Designing a Minibinder for a GUN4-Like Protein

The target is a GUN4-like domain-containing protein from Cyanobacteriota.

Target sequence: MTVPAELLDELRQARGRQRQRLFSAVLDQAQQLVAFIPTALQAYDPAGDDWAAGSLIQLLMAHGGPTRADFLRSTPQGWFAAPSAMGQDHQPLQRALAIEAFEEADRLTMASLRRMAGPAAVGRGYVFFSEVPALAMVDLDTIDRLWVAYSRGRYGFSVQRRLLKACGGRWEQLWSRLGWKEDGVWTRYPHQFTWRHGAPEGHMPLVNQLRGVRLMDALLNHPAIVARCPGA

Starting minibinder: EELTPEQREEEREIGRWVRRYVAETIQQFAKKNADNGEIAARAQRLARRVAAGEPTDEELEEAQRILQEMGDDMTLEDLRRFGRPR

Modelled complex:
Amino acid sequence: MTVPAELLDELRQARGRQRQRLFSAVLDQAQQLVAFIPTALQAYDPAGDDWAAGSLIQLLMAHGGPTRADFLRSTPQGWFAAPSAMGQDHQPLQRALAIEAFEEADRLTMASLRRMAGPAAVGRGYVFFSEVPALAMVDLDTIDRLWVAYSRGRYGFSVQRRLLKACGGRWEQLWSRLGWKEDGVWTRYPHQFTWRHGAPEGHMPLVNQLRGVRLMDALLNHPAIVARCPGA
Amino acid sequence: EELTPEQREEEREIGRWVRRYVAETIQQFAKKNADNGEIAARAQRLARRVAAGEPTDEELEEAQRILQEMGDDMTLEDLRRFGRPR
Repeated sequence: MTVPAELLDELRQARGRQRQRLFSAVLDQAQQLVAFIPTALQAYDPAGDDWAAGSLIQLLMAHGGPTRADFLRSTPQGWFAAPSAMGQDHQPLQRALAIEAFEEADRLTMASLRRMAGPAAVGRGYVFFSEVPALAMVDLDTIDRLWVAYSRGRYGFSVQRRLLKACGGRWEQLWSRLGWKEDGVWTRYPHQFTWRHGAPEGHMPLVNQLRGVRLMDALLNHPAIVARCPGA
Repeated sequence: EELTPEQREEEREIGRWVRRYVAETIQQFAKKNADNGEIAARAQRLARRVAAGEPTDEELEEAQRILQEMGDDMTLEDLRRFGRPR
């Protein structure tokens, strides 16, 4: 049983393909590893976005029994820090992501954007691109950290920004890359979207807010998201 | 809600995008129902009305039902807000 603690520590240290192989081994042994997850998490930064930590939390939620119960009691505000400068409670988003409820996490993300944009946006039911600059950096950082951490690094506004840049700034290429448009046909919200880890990179969040390119452009160019994409 | 001139233009821009999206969805519905010429022709007329920004209230309700059948949960409130130019 020294293997479980060593495997989890190797996962923490590994990157790239080796991390993917180690994570596959962790998935194969998930039931035996559950009891070791809370201790392994102590080596991660709760203010960070390391997807290995988020993935271990997801395994604990799925397989955990008494270990899950103890973990939830010891982390009533969630394991990742989720600060807000705009009076938002980001814990419902973290809880949804932790149990892989990606459709609910997307809905919560959109609702948070509206609340942060203000009562007018809440009443309208959507956010204007002109309202995006006033969204606080702390809150968009929190939202993106949680998406990145619980998605094996595959989802979040920062991932969408990276992909847009890889597409040379061309929105029509981005839509296809994200799986939002296929052969000129828009993917239909909600049932045609893929609400699981197997979805295209960058597929989530904001999948039900096809309000033209300007809102997404404003979000992806917000200083909080730019700061999460250094060298870009 | 009191909108600035910039916000009014922003809302018009969103409206154009929404009408195009809805019209395209209705056209896909028409293609899925090509074996029923009456249903397909009615859907094509509805798509043209939505694209032109001229649907009646009844036509907006029909558009919403088609969107639901195609797996889209756009609300009737959104359709009423954006289905006609302001």

None of these binders has been made or tested, and all structures and binding effects are computed predictions.

Q: The first reference, the design to beat, is the starting minibinder. Does T25A+M74I clear that bar?

A: Yes, it is predicted to surpass it, and becomes the reference. Binder position 25 gives up a hydrogen bond to target R188, but I74 reaches target L210, where methionine made no lasting contact. The binder's M70 backbone also gains a hydrogen bond to target Q192. New hydrophobic contact may help, though neither mutation is tried alone.

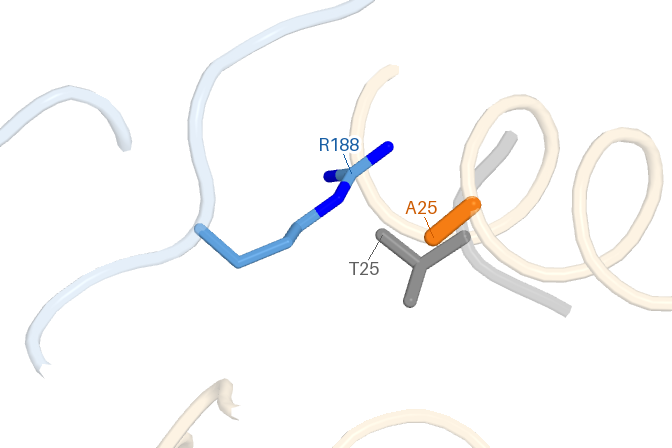
T25A beside target R188, with the old side chain gray, the new one orange and target residues blue. Throughout, dashed lines are the polar contacts of just the one model drawn; the text goes by what most predictions agree on, which may be fewer bonds.

Q: Could D72S weaken the interaction with the target?

A: Unlikely; predicted binding stays similar, and the reference stands. In this binder loop, aspartate rests against target R188, while serine only grazes it. New contacts to R188 from binder Y21 and A25 may compensate.

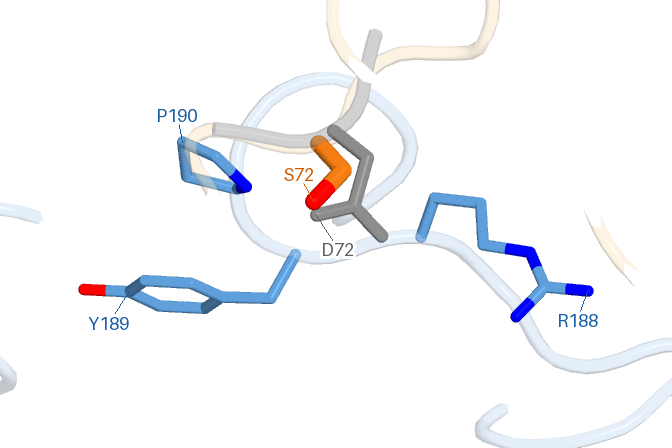
D72S with target R188, Y189 and P190.

Q: Is binding worse or better with Y21Q?

A: Worse, by prediction. On the binder's first helix, Y21 lies against target W186, Q209 and L210 and hydrogen-bonds to Q209. Glutamine loses Q209 and probably covers the two hydrophobic residues less well than a broad ring does.

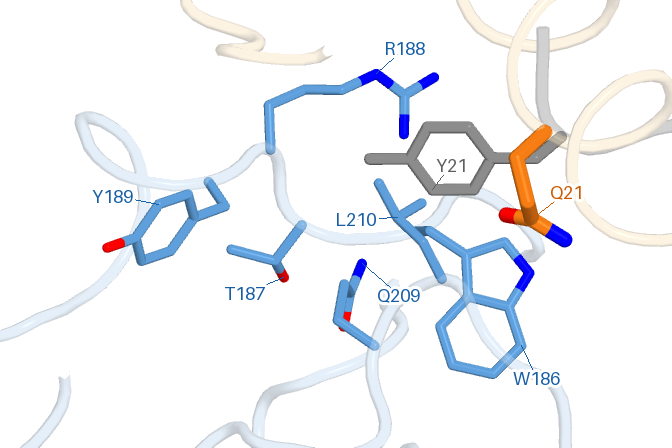
Y21Q with target W186, R188, Q209 and L210.

Q: Is E10P bad news for binding?

A: Yes, predicted binding is far worse, and no reliable complex emerges. Binder E10 sits against target F128 and F129, hydrogen-bonding to the F129 backbone and to S130. Proline cannot supply those bonds and may also distort the first helix.

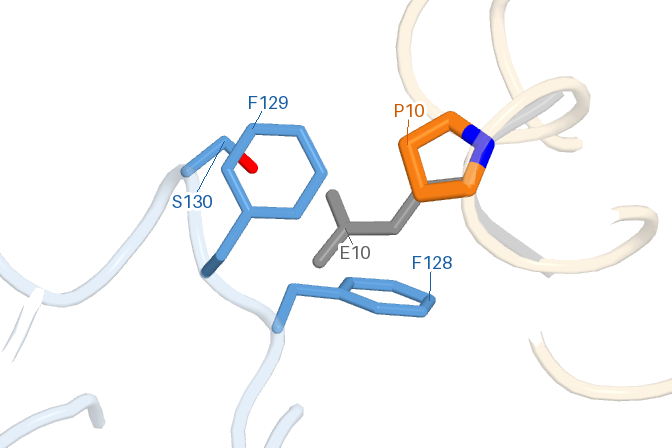
E10P laid onto the earlier design's pose, with target F128, F129 and S130.

Q: How does Q7W+G71Q affect affinity?

A: Predicted affinity drops sharply. Binder W7 keeps target F128, adds A120 and E131, and hydrogen-bonds to S130, while binder Q71 settles against target H191. Yet the M70 bond to target Q192 disappears. The extra contacts do not explain the drop; bulk in place of a loop glycine may contribute.

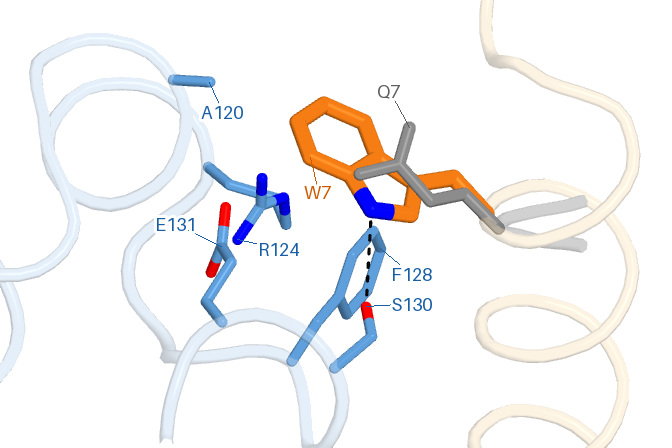
Q7W with target A120, F128, S130 and E131.

Q: Does G71A alone at least match the reference?

A: No, its predicted binding falls short. Both residues merely brush the target loop around H191, but neighboring binder M70 again loses its bond to target Q192. The binder loop may need a backbone shape that glycine adopts most easily.

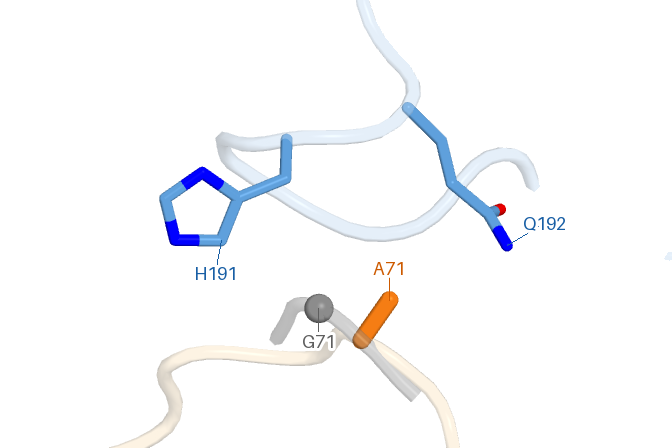
G71A with target H191 and Q192.

Q: Could L3F+E10D weaken the interaction?

A: Yes, it is expected to. Binder F3 touches target F128 as leucine did. D10 stays against target F128 and F129 but loses both hydrogen bonds, and binder I14 slips off F128. Aspartate keeps the charge but may lack the reach, although L3F could share the blame.

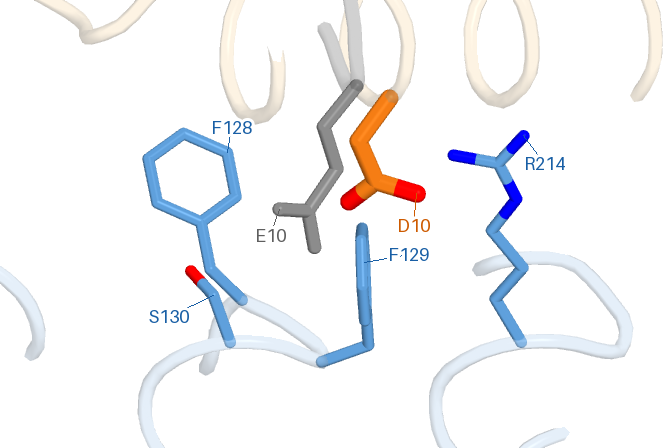
E10D with target F128, F129 and S130.

Q: Is binding worse or better with I74L+D78K?

A: Far worse in the prediction, which finds no dependable arrangement. In the reference, binder I74 contacts target L210, and D78, on the fourth helix, forms a salt bridge with target R211. Lysine facing arginine is the likelier culprit, but the change of shape at 74 could matter too.

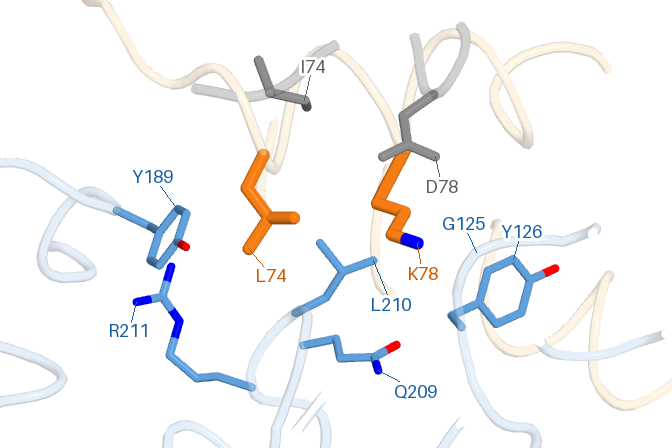
I74L+D78K with target L210 and R211.

Q: Is W17F bad news for binding?

A: No, the prediction is good news, and this becomes the reference. On the binder's first helix, tryptophan contacts target W186, G212 and V213; phenylalanine keeps W186 and turns to Q209 and L210. Binder Y21 gains a backbone hydrogen bond to target R188, though E10 loses its bond to target S130. The smaller ring may seat the helix better.

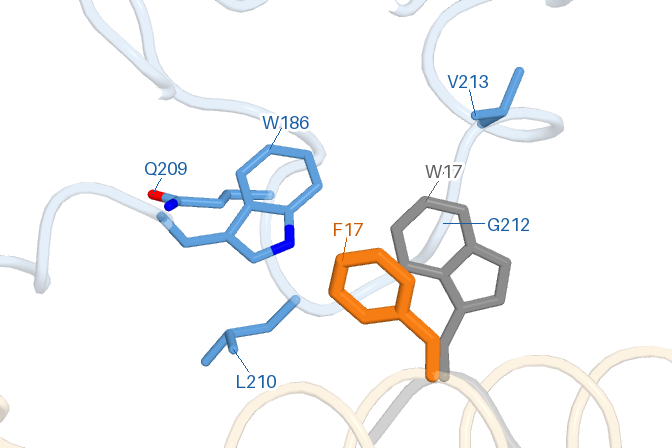
W17F with target W186, Q209, L210, G212 and V213.

Q: What does E1I+Y21H do to affinity?

A: Computed affinity falls steeply. Binder position 1 trades a salt bridge with target R124 for contact with A120. Binder H21 holds target R188 and L210 but loses W186. Either loss could matter, and the second echoes Y21Q in suggesting that tyrosine's larger ring suits this site.

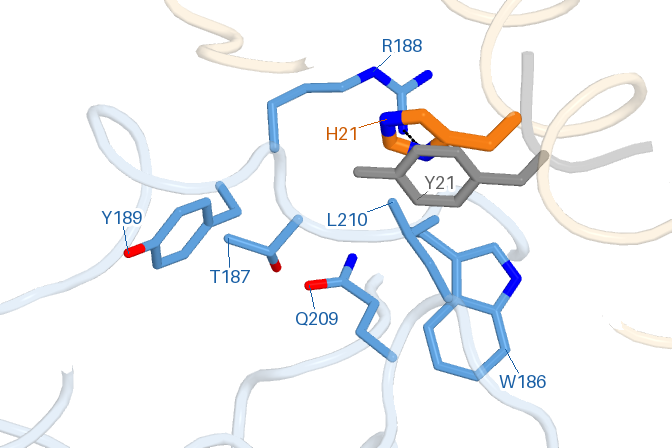
Y21H with target W186, R188 and L210.

Q: Does R20Q+L67M meet the bar set by the reference?

A: Yes, it is predicted to exceed it, and takes over as the reference. Neither binder position, on the first and third helices, steadily touches the target before or after. Binder D72 gains a hydrogen bond to the backbone of target Y189, so the benefit is presumably indirect and cannot be assigned to either mutation.

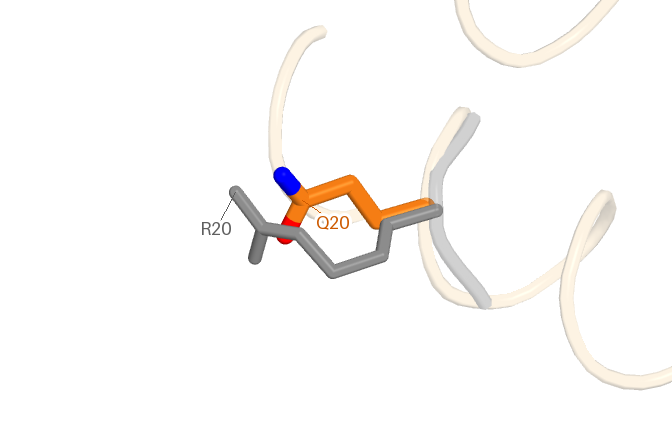
R20Q, with no target residue close enough to be drawn.

Q: Could E1Q+G71A weaken the interaction?

A: Yes, a large loss is predicted. Binder Q1 gives up the salt bridge to target R124. Binder A71 touches target H191 but lacks glycine's backbone hydrogen bond to it, and binder E24, M70 and D72 lose hydrogen bonds too. G71A already hurts alone in an earlier round, and the missing charge may add to that.

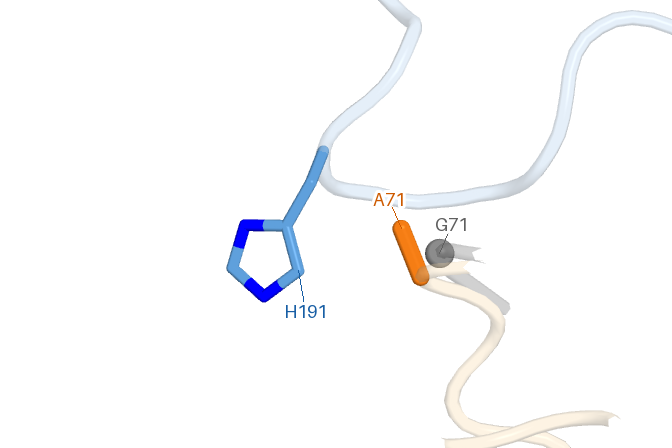
G71A with target H191.

Q: Is binding worse or better with E24Q+Q28N?

A: The modelled binding is worse. Both sit on the binder's first helix. Q24 keeps target V185 and the hydrogen bond to the W186 backbone, even adding one to G184, but the salt bridge with R188 becomes an ordinary hydrogen bond. The shorter N28 scarcely reaches V185. Charge, length or both may matter.

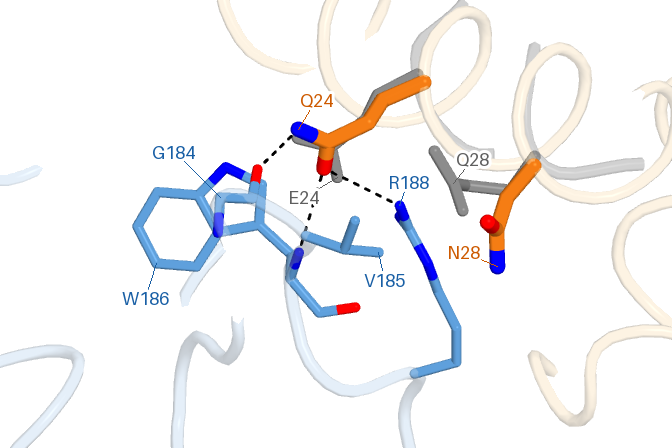
E24Q+Q28N with target G184, V185, W186 and R188.

Q: Is E10R bad news for binding?

A: Yes, binding is expected to weaken. Arginine still lies against target F128 and F129, but loses glutamate's hydrogen bonds and brings positive charge near target R214. As with aspartate, touching the rings seems insufficient without those bonds.

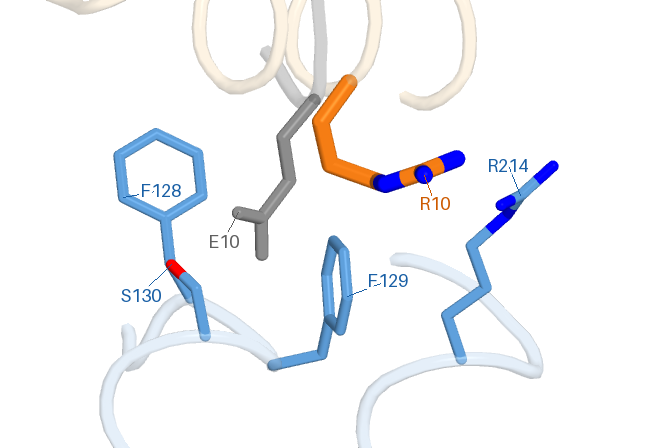
E10R with target F128, F129, S130 and R214.

Q: How does affinity respond to E24Y+F82W?

A: A large decrease is predicted. Binder Y24 loses glutamate's hold on target V185, W186 and R188. Binder W82 meets target Y126 as phenylalanine did, but nearby D78 loses its salt bridge to target R211. Both changes may disturb charge pairing.

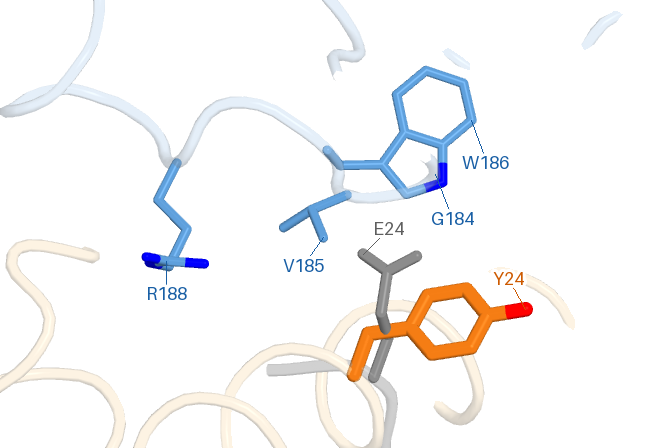
E24Y with target V185, W186 and R188.

Q: Is E11Y+R81V at least as good as the reference?

A: No, it falls far short in predicted binding. Binder E11 and R81 hydrogen-bond to target Y126 from different helices. Y11 retains only its contact with target F128, and V81 loses touch with the target. Leaving Y126 without both polar partners plausibly explains the decline.

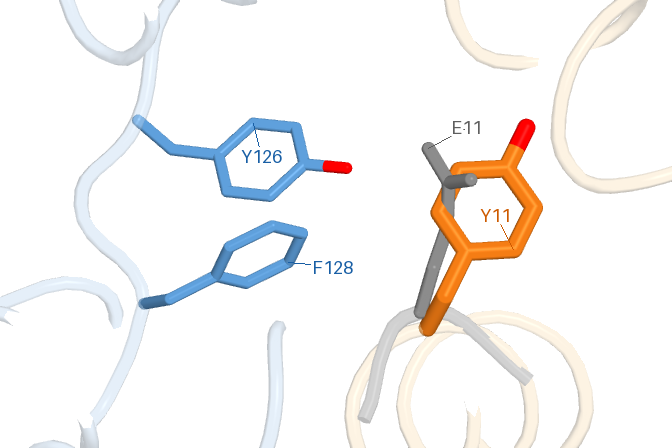
E11Y with target Y126 and F128.

Q: Could F17M+A25T weaken the interaction?

A: Yes, and by a wide predicted margin. Binder M17 keeps target G212 but loses W186 and L210, suggesting that a flexible chain substitutes poorly for a ring. Binder T25 regains its hydrogen bond to target R188, yet binder Y21 and E24 lose bonds to target R188 and W186, respectively. Either mutation may be responsible.

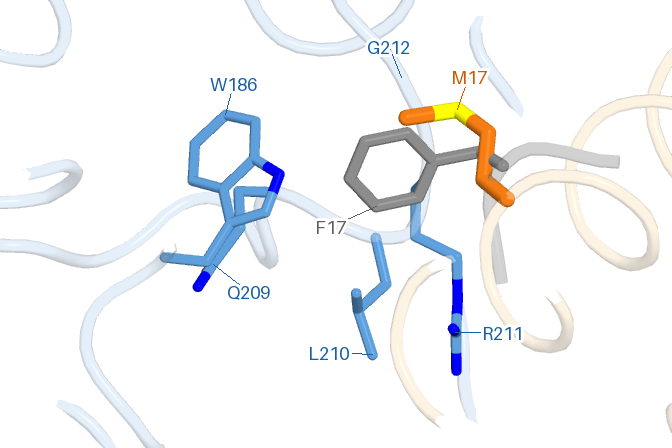
F17M with target W186, L210 and G212.

Q: Is binding worse or better with E10V+D72Q?

A: Far worse by prediction, with no trustworthy placement of the binder. Valine cannot reproduce binder E10's hydrogen bonds, and glutamine may upset D72's contacts with target R188 and Y189. Earlier rounds make position 10 the stronger suspect, without proving it.

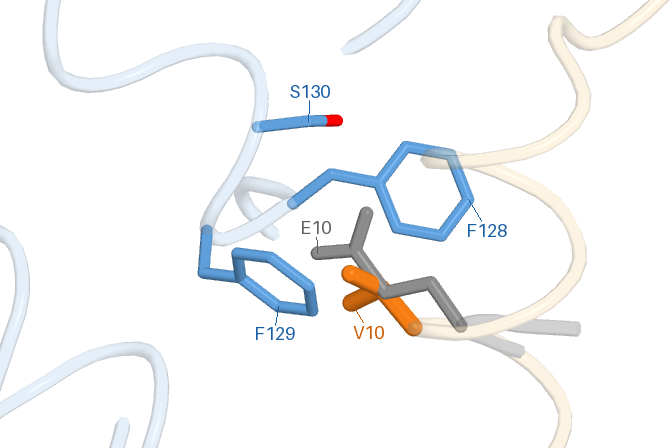
E10V laid onto the earlier design's pose, with target F128, F129 and S130.

The best design carries W17F+R20Q+T25A+L67M+M74I. It is predicted to bind far better than the start, with a confidently modelled interface.

Final minibinder: EELTPEQREEEREIGRFVRQYVAEAIQQFAKKNADNGEIAARAQRLARRVAAGEPTDEELEEAQRIMQEMGDDITLEDLRRFGRPR

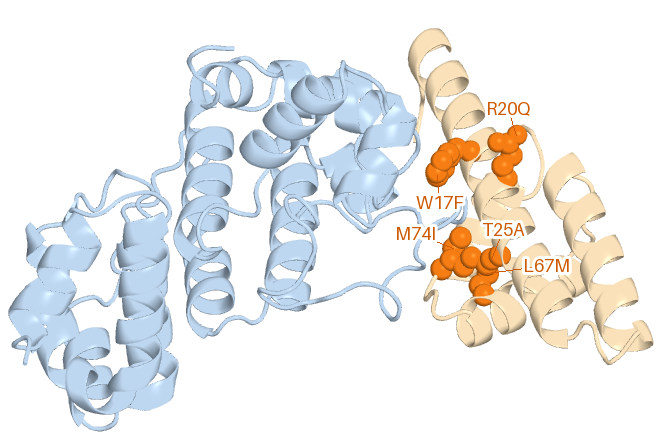
The final complex, with the target pale blue, the binder pale orange and side chains that differ from the start as orange spheres.

The predictions favor aromatic rings at binder positions 17 and 21, phenylalanine and tyrosine respectively, over the target's W186 and L210 patch. They favor glutamate at binder position 10, hydrogen-bonding at target F129 and S130, and glycine at 71, where the binder loop pairs with the target's backbone.

On evidence from paired mutations, they also favor binder E1, E24 and D78 opposite target R124, R188 and R211, binder E11 and R81 as partners for target Y126, and binder A25 together with I74. They weigh against shortening E10 or reversing its charge, adding a side chain at 71, and giving up the rings or salt bridges, even when new contacts appear in exchange.